# Designing a minibinder against a TFIIB-type zinc ribbon protein

A tyrosine, with a ring to pack against and a hydroxyl for hydrogen bonding, marks one side of the binding site on this TFIIB-type zinc ribbon-containing protein from Bacteroidota. Beside it sits a leucine, and nearby runs a strand bearing a valine, a second tyrosine and two methionines.

The target sequence is: MAERTNNGYQLYLHDFLQEDVLIVCPRCKAMGRVKALGAIAGEASRRAVCTHCGYNKTLEEMPAPVLYCSAKGPVTGRVYMMGGGIDPYFHLPLWLQAQVNGQLLWAYHHTHLDFLEAHIFASLRERNGQEPANRSLGSRLPKWMLARENRAPILKAIERLRQKR

The starting binder, 77 residues long, is: GIRRVPVDLEVIVKGFILRAKIVELEEKGEYIIVRIQFTATDIKTGDKSEQLMIVEFPKSLTDIDDVDPRFILESLN

The two are predicted to dock like this:
Amino acid sequence: MAERTNNGYQLYLHDFLQEDVLIVCPRCKAMGRVKALGAIAGEASRRAVCTHCGYNKTLEEMPAPVLYCSAKGPVTGRVYMMGGGIDPYFHLPLWLQAQVNGQLLWAYHHTHLDFLEAHIFASLRERNGQEPANRSLGSRLPKWMLARENRAPILKAIERLRQKR
Amino acid sequence: GIRRVPVDLEVIVKGFILRAKIVELEEKGEYIIVRIQFTATDIKTGDKSEQLMIVEFPKSLTDIDDVDPRFILESLN
């Protein structure tokens, strides 16, 4: 089922984590950020910050949760989630999200919004005349985003999100 | 190295078919990394949503033989 487009999009998403992820601050609801890491920094050093109220948390300050109990005792670990309208690390709601025809449109940051717009346009060109063997751009997006009836609402939502402060 | 565990779990909850599949399991430094593809299918409409879950188990606390991602999936319901 995720045999083509959706698997590719999920795996590609990690590239967007090289920039700050925009989130809704859990304390004051203003725009916050999950800070990008340097090239050699470990994931546990990720930090969620809000300059409006001073919210500041690192991932390593949070104990690794118990995920389940085995016959040998509790098993602990950290969960990172790609997709779903939340940031991968702190699971805070993304700043850039909107409902479009019953589906959730979301982006980690403005570069991600630009990517979505460009790929929607590219997927339409691929359907209208391009050789099917080269579908990498169109096949990276969820199917609902490629549907013809959703194009205008998605593009309108992207423009609204670009204006969000 | 990379070690793959073929697990495919399917449950039905509140009108959705939830499927979880381990797509990768590897040892990386002091961690065991498990990548899990989630798919939720609305039974009524057939609409699908997908999410990639990455679980990081510290080797100091977890033996690779004790990793059982099926229990992780139950905690998400």
């Amino acid at each position: 089922m995720a045999e083509r487009t959706n698997n590719g999009y999920q795996l590609y998403l990690h590239d967007f984590l090289q920039e700050d992820v925009l989130i809704v601050c859990p304390r004051c609801k203003a725009m916050g950020r999950v800070k990008a890491l340097g090239a050699i920094a470990g994931e546990a050093s990720r930090r969620a910050v809000c300059t409006h109220c001073g919210y500041n948390k690192t991932l390593e300050e949070m104990p690794a949760p118990v995920l389940y109990c085995s016959a040998k005792g509790p098993v602990t670990g950290r969960v990172y989630m790609m997709g779903g309208g939340i940031d991968p690390y702190f699971h805070l709601p993304l700043w850039l999200q909107a409902q479009v025809n019953g589906q959730l449109l979301w982006a980690y940051h403005h570069t991600h919004l630009d990517f979505l717009e460009a790929h929607i346009f590219a997927s339409l060109r691929e359907r209208n005349g391009q050789e099917p063997a080269n579908r990498s751009l169109g096949s990276r997006l969820p199917k609902w985003m490629l549907a013809r009836e959703n194009r205008a609402p998605i593009l309108k939502a992207i423009e609204r999100l670009r204006q969000k402060r | 190295g990379i070690r793959r565990v073929p697990v495919d779990l399917e449950v039905i909850v509140k009108g959705f078919i939830l499927r979880a599949k381990i797509v990768e399991l590897e040892e990386k430094g002091e961690y065991i990394i498990v990548r899990i593809q989630f798919t939720a299918t609305d039974i009524k409409t057939g609409d699908k949503s997908e999410q990639l879950m990455i679980v990081e188990f510290p080797k100091s606390l977890t033996d690779i033989d004790d990793v059982d991602p099926r229990f992780i999936l139950e905690s998400l319901n």

All structures and binding effects described here are computed rather than measured.

In the starting design, the binder's sixth strand pairs with the target: binder L52, I54 and E56 form backbone hydrogen bonds with target M82, Y80 and R78, respectively. Binder M53 lies against target V79 and M81, while binder F57, F71 and I72 gather around the first tyrosine, target Y68. Each mutant is made from and compared with the working design, meaning the best one so far.

## The paired strand and its neighbour

What happens when the binder takes E56D and F57P in the paired strand, D66K in a loop and I72R in its helix? Predicted binding is much weaker, and no reliable bound structure emerges. Beforehand, F57 covers target L67, Y68 and V75, D66 forms a salt bridge with target K72, and I72 rests on target Y68. Proline may distort the strand, and the new positive charges may suit this surface poorly, but the four changes cannot be judged separately.

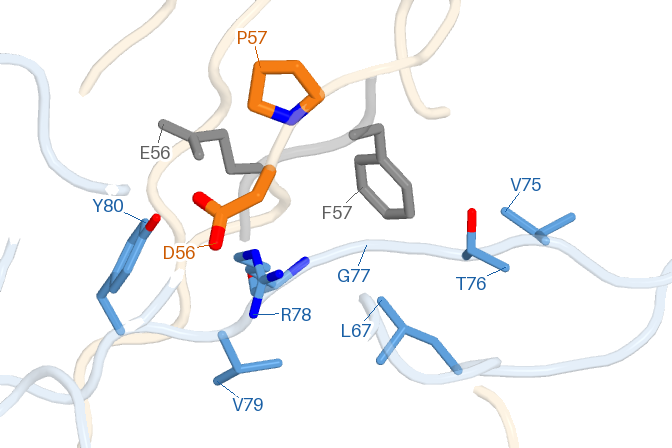
E56D and F57P, laid onto the earlier design's pose near target L67, V75, R78 and Y80, with old side chains gray, new ones orange and target residues blue. The close-ups each come from a single predicted structure, whose polar contacts are dashed; the discussion ignores those that don't recur across predictions.

How does a single change in that strand, E56Y, fare? It is expected to reduce affinity sharply. The glutamate lies against target Y80 and hydrogen-bonds to it, while its backbone pairs with target R78. With tyrosine, the binder cannot be placed with any certainty. Perhaps a large ring is hard to fit beside these two bulky target residues.

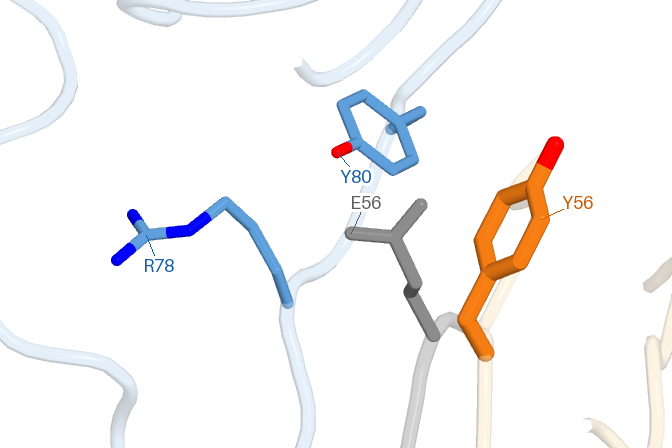
E56Y beside target R78 and Y80.

Does D47E, early in the same strand, make a difference? Predicted binding is about the same. Aspartate only grazes target Q103, and the longer glutamate grazes target G102 and Q103 while keeping the charge. Elsewhere, the salt bridge to target K72 passes from binder D66 to D63. The working design keeps D47.

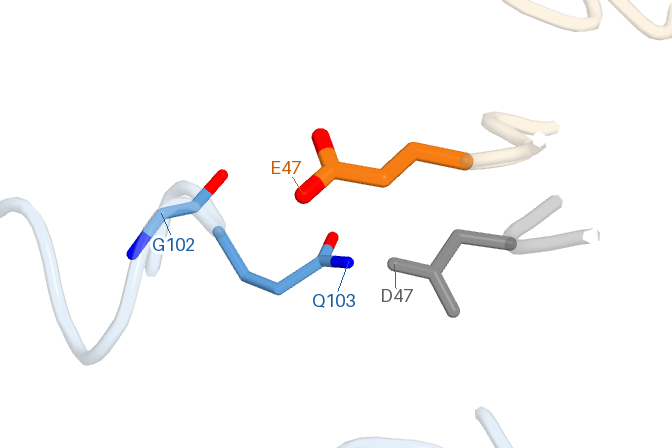
D47E near target G102 and Q103.

What about L52M, midway along the strand? This change is predicted to be harmless, though it offers no gain and is left behind. Methionine, like leucine, lies against target M82 and keeps the backbone pairing with it, as suits two nonpolar residues of similar size. Binder Q51 loses its hydrogen bond to the backbone of target G83 at no evident cost.

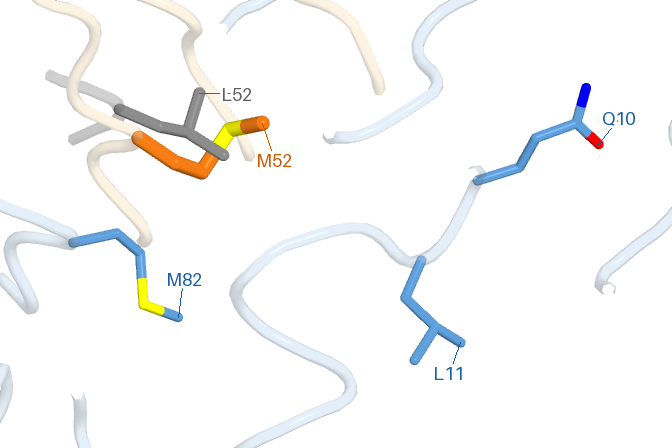
L52M with target Q10, L11 and M82.

What follows from Q37P, in the binder's fifth strand? It is predicted to stabilize the complex greatly, and it joins the working design. Glutamine only brushes target Q10, and proline makes no lasting contact, but the binder shifts on the target. Binder F38 now meets target M81, binder V55 meets target L67, and binder T62 hydrogen-bonds to target Y68. In exchange, binder Q51 loses its bond to target G83, and binder D66 loses its bond to target Y68 and its salt bridge. The benefit seems indirect: proline restricts the backbone and may favor a seating with better nonpolar packing.

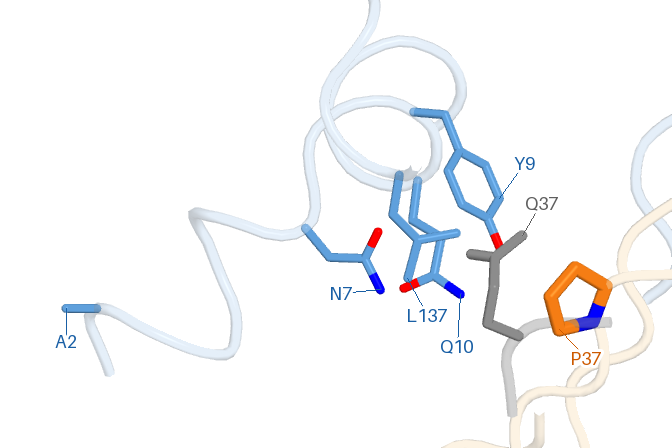
Q37P with nearby target residues, including N7, Y9 and Q10.

## Side chains along the sixth strand

How does the design respond to I2N in a loop, together with K48H, E50W and L52V in the strand? Predicted binding is weaker, so none is kept. Binder position 2 stays clear of the target. K48 has backbone hydrogen bonds to target G102 and L104, which histidine loses, and valine keeps the backbone pairing with target M82 but no longer packs against it. The tryptophan does gain contact with target Y9. Lost packing at position 52 is a plausible cause, although this mutant does not isolate it.

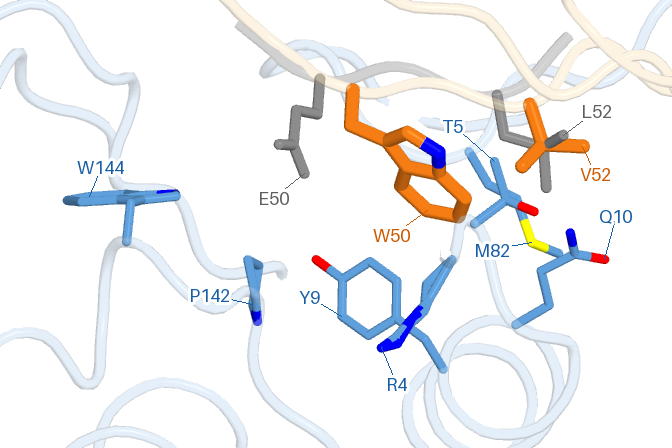
L52V and E50W among target residues including Y9, Q10, M82 and P142.

And if position 48 changes alone, as K48T? Expected affinity hardly moves, and lysine stays for now. Threonine also gives up the backbone bonds to target G102 and L104, leaving only a light touch on target G102 and Q103. Those bonds therefore look dispensable, and their loss is unlikely to explain the previous result by itself.

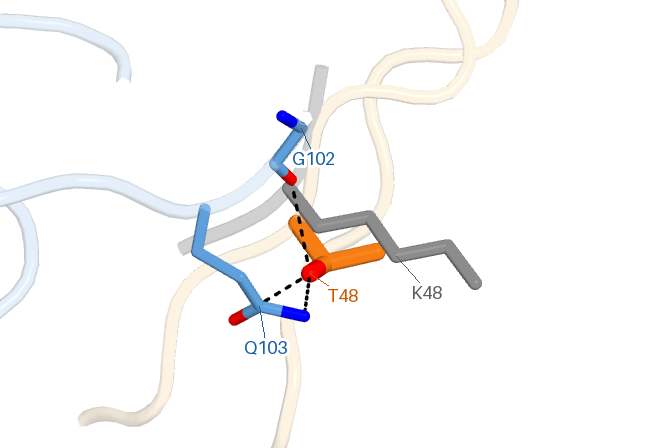
K48T next to target G102 and Q103.

What is the effect of M53A, farther along the strand? It is predicted to be harmful, and methionine is retained. The long side chain spans target V79 and M81, which alanine's methyl group can scarcely reach. Binder L76 picks up contact with target V79, but binder E56 loses its backbone bond to target R78, and binder T62 lets go of target Y68 and V75. Filling this nonpolar patch probably helps seat the rest of the interface.

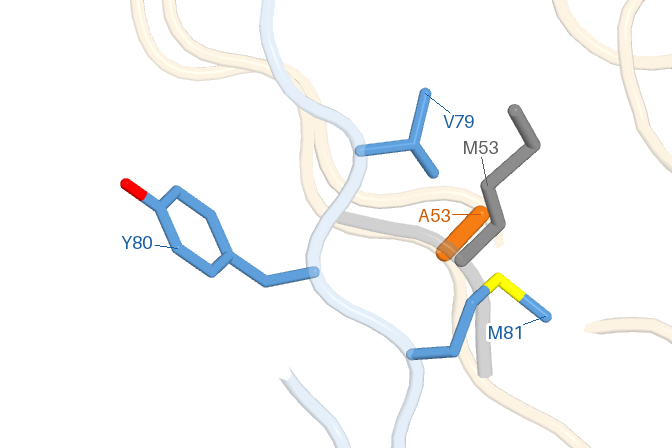
M53A opposite target V79, Y80 and M81.

## The helix and the margins of the site

What does F71G do in the binder's helix? It is expected to enhance affinity, and it is carried forward. Phenylalanine presses against target Y68, whereas glycine makes only glancing contact with target L67 and Y68. Binder D68 now packs against that tyrosine and binder V55 gains target V79, while binder F57 loses its packing with the tyrosine and T62 its hydrogen bond. Glycine usually costs a helix some stability, so one inference is that removing the ring lets neighbouring residues settle well enough to outweigh that cost.

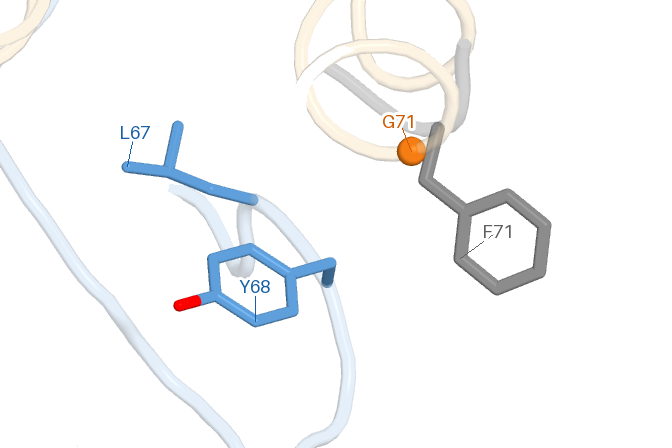
F71G beside target L67 and Y68.

Back in the sixth strand, does D47N alter anything? The change is predicted to be neutral and is not adopted here. Aspartate lies against target Q99, while asparagine hydrogen-bonds to the backbone of target G102 and leans on target Q103. One set of peripheral contacts appears to replace another of similar worth.

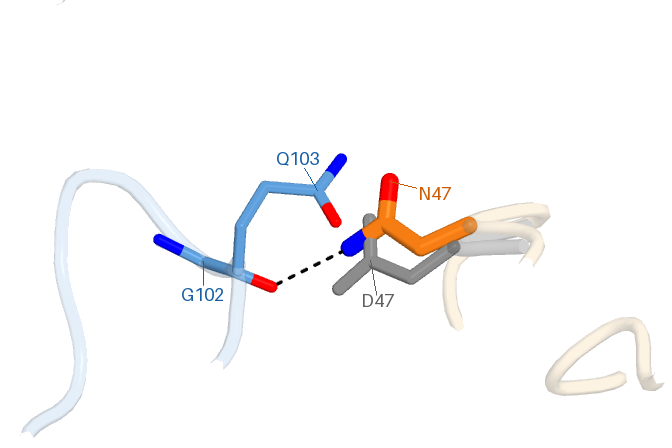
D47N near target G102 and Q103, with the old binder laid onto the new pose.

What comes of S60E, which adds a negative charge to a binder loop? Predicted binding is essentially unchanged, so serine remains. Glutamate could in principle pair with target K72, but like serine it only skims that residue, and no salt bridge forms.

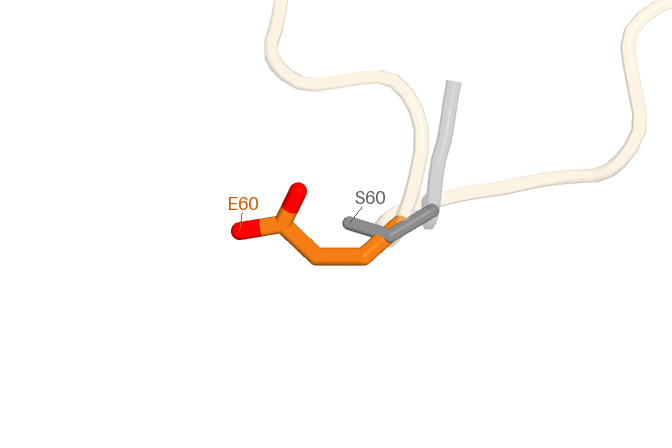
S60E, with no target residue close enough to be drawn.

How does the helix take I72Q? The predicted stability of the complex stays about level, and isoleucine is kept. Its packing against target Y68 gives way to a hydrogen bond from glutamine to the backbone of target L67. Meanwhile, binder F57 trades target V75 for Y68, and binder P58 takes up contact with V75. The new bond and this reshuffling may offset the lost packing.

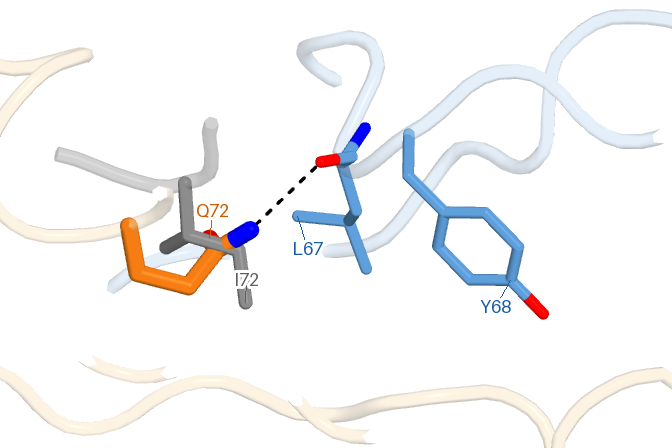
I72Q with target L67 and Y68.

## Strand, loop and helix together

What results from F38L in the fifth strand, E50V and L52A in the sixth, and L76I in the helix? The set is predicted to destabilize the complex and is dropped. Binder F38 and L76 both lie against target M81; afterwards, L38 hardly reaches it and I76 rests on target V79. Alanine keeps the backbone bond to target M82 without leucine's packing, and binder position 50 stays marginal. Binder E56 also loses its hold on target R78 and Y80. Thinner coverage of the two target methionines is a likely explanation, though no single change can be blamed.

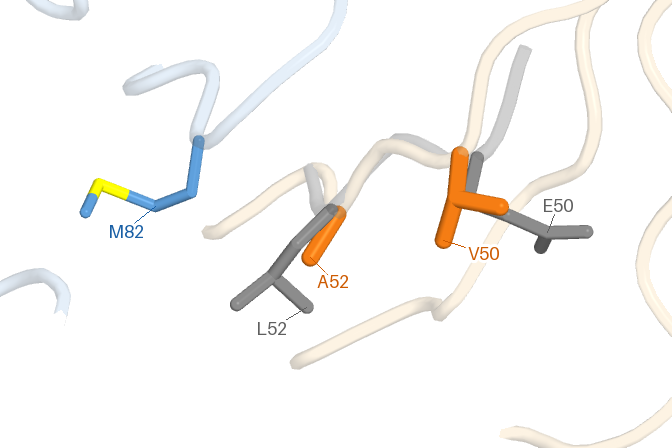
E50V and L52A near target M82.

What if K48G and E50D in the strand accompany I72Y and L76F in the helix? Predicted binding is far weaker, and the working design stands. Glycine loses the backbone bond to target G102, and phenylalanine fails to take over leucine's contact with target M81. The aspartate gains target Y9 and the tyrosine covers target L67 and Y68, yet binder V55 leaves target L67, and binder L61 and T62 leave target V75. The larger helix residues may be unseating the binder, but the strand changes could also contribute.

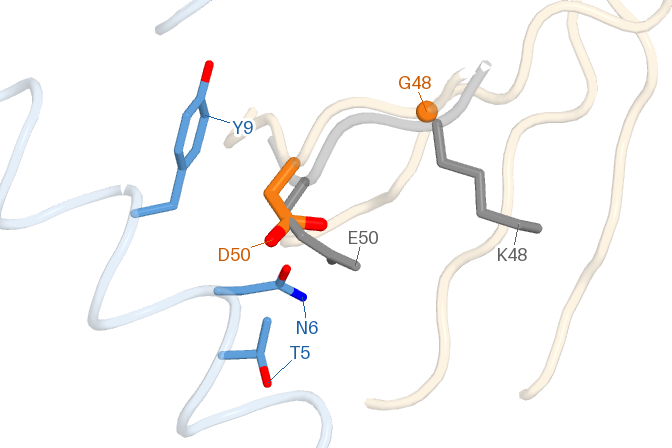
E50D and K48G near target T5, N6 and Y9, with the old binder laid onto the new pose.

Does shortening a loop side chain with L61V matter? It is predicted to be harmless, with no advantage to carry forward. Both residues lie against target V75. Nearby, binder V55 and F57 gain contact with target G77, while binder V55 loses target V79 and binder T62 loses target V75. Either branched nonpolar side chain seems adequate here.

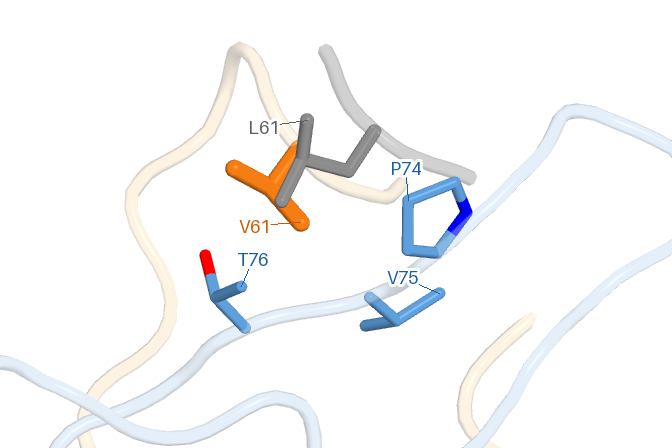
L61V alongside target P74, V75 and T76.

How do D47N, K48V, E56V and F57I behave together in the sixth strand? Predicted binding is stronger, and all four enter the working design. Asparagine bonds to the backbone of target G102 as binder position 48 releases it. V56 gives up glutamate's hydrogen bond to target Y80 but still packs there and pairs with target R78, and I57 keeps phenylalanine's contacts with target L67 and V75. Binder L61, D68 and I72 add contacts with target T76, Y68 and L67, respectively. Valine and isoleucine favor extended backbones and may steady the strand. D47N alone is neutral, and the gain can be credited only to the combination.

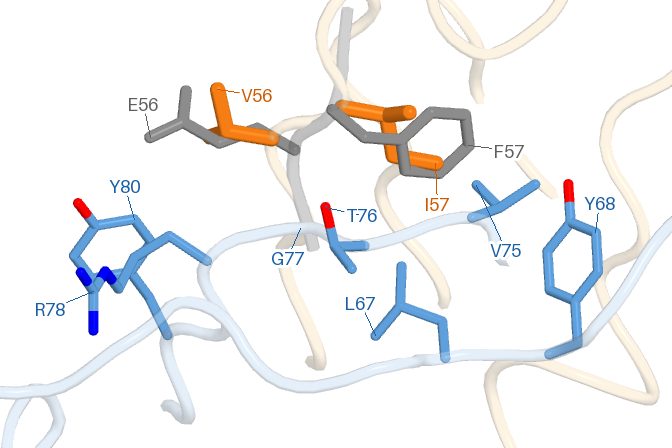
F57I and E56V among target residues including L67, V75, R78 and Y80.

Where does I72L in the helix leave this design? Expected affinity is about the same, and isoleucine stays. Both isomers cover target L67 and Y68, while binder V55 swaps target L67 for V79. Together with the glutamine result, this suggests that binder position 72 has some latitude.

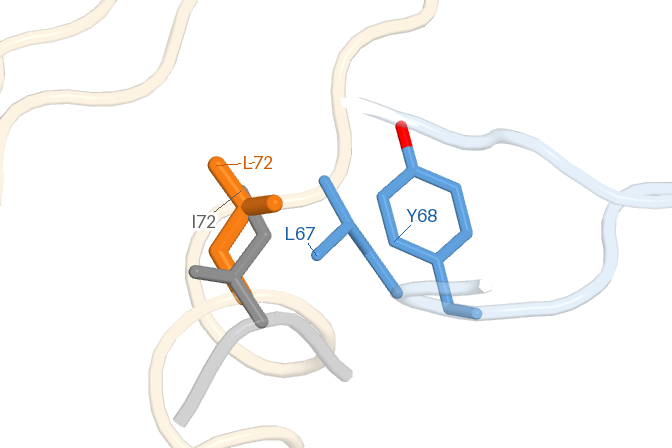
I72L facing target L67 and Y68.

What happens with L52Y in the strand and D63W, D66F and D68F in the loop? These changes are predicted to be very harmful, and they leave no trustworthy bound arrangement. Beforehand, L52 fits against target M82, and binder D68 packs against target Y68 and bonds to it through its backbone, while D63 and D66 have little or no contact. Four aromatic rings may crowd the interface, or losing three aspartates may disturb the loop, but there are no new contacts to settle the matter.

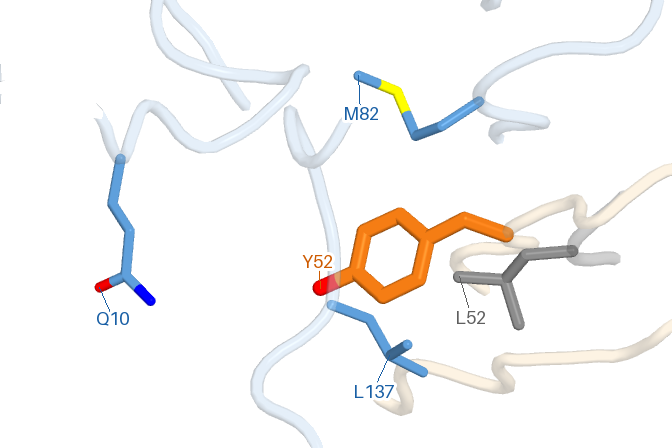
L52Y with target Q10, M82 and L137.

## The whole interface

The best design overall carries Q37P, D47N, K48V, E56V, F57I and F71G. Its predicted binding is much stronger than that of the start, and its interface is modelled with confidence.

Its sequence is: GIRRVPVDLEVIVKGFILRAKIVELEEKGEYIIVRIPFTATDIKTGNVSEQLMIVVIPKSLTDIDDVDPRGILESLN

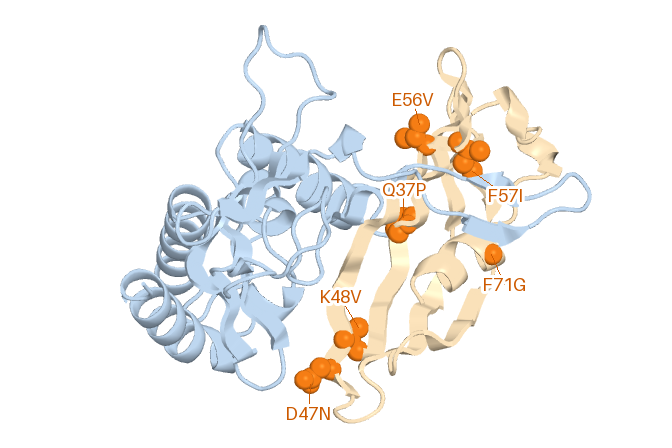
The final complex, with the target pale blue, the binder pale orange and side chains that differ from the start shown as orange spheres.

The predictions favor a binder whose strand pairs with target M82, Y80 and R78 through the backbone at positions 52, 54 and 56. Along that strand they favor nonpolar side chains of suitable reach: leucine or methionine at 52 against target M82, methionine at 53 across target V79 and M81, and, as part of a combination, valine at 56 and isoleucine at 57. Binder F38 and L76 complete the cover over target M81, and leucine or valine at 61 meets target V75.

They also favor proline at binder position 37 and glycine at 71, which seem to act through how the binder sits. Binder positions 47, 48 and 60 tolerate the single changes tried, and 72 accepts isoleucine, leucine or glutamine beside target L67 and Y68. The clearest things to avoid are tyrosine at 56 and alanine at 53. With less certainty, since the changes come in groups, the predictions also argue against proline in the paired strand, a small residue at 52, uncovering target M81, and loading the loop and helix with aromatic rings or positive charges.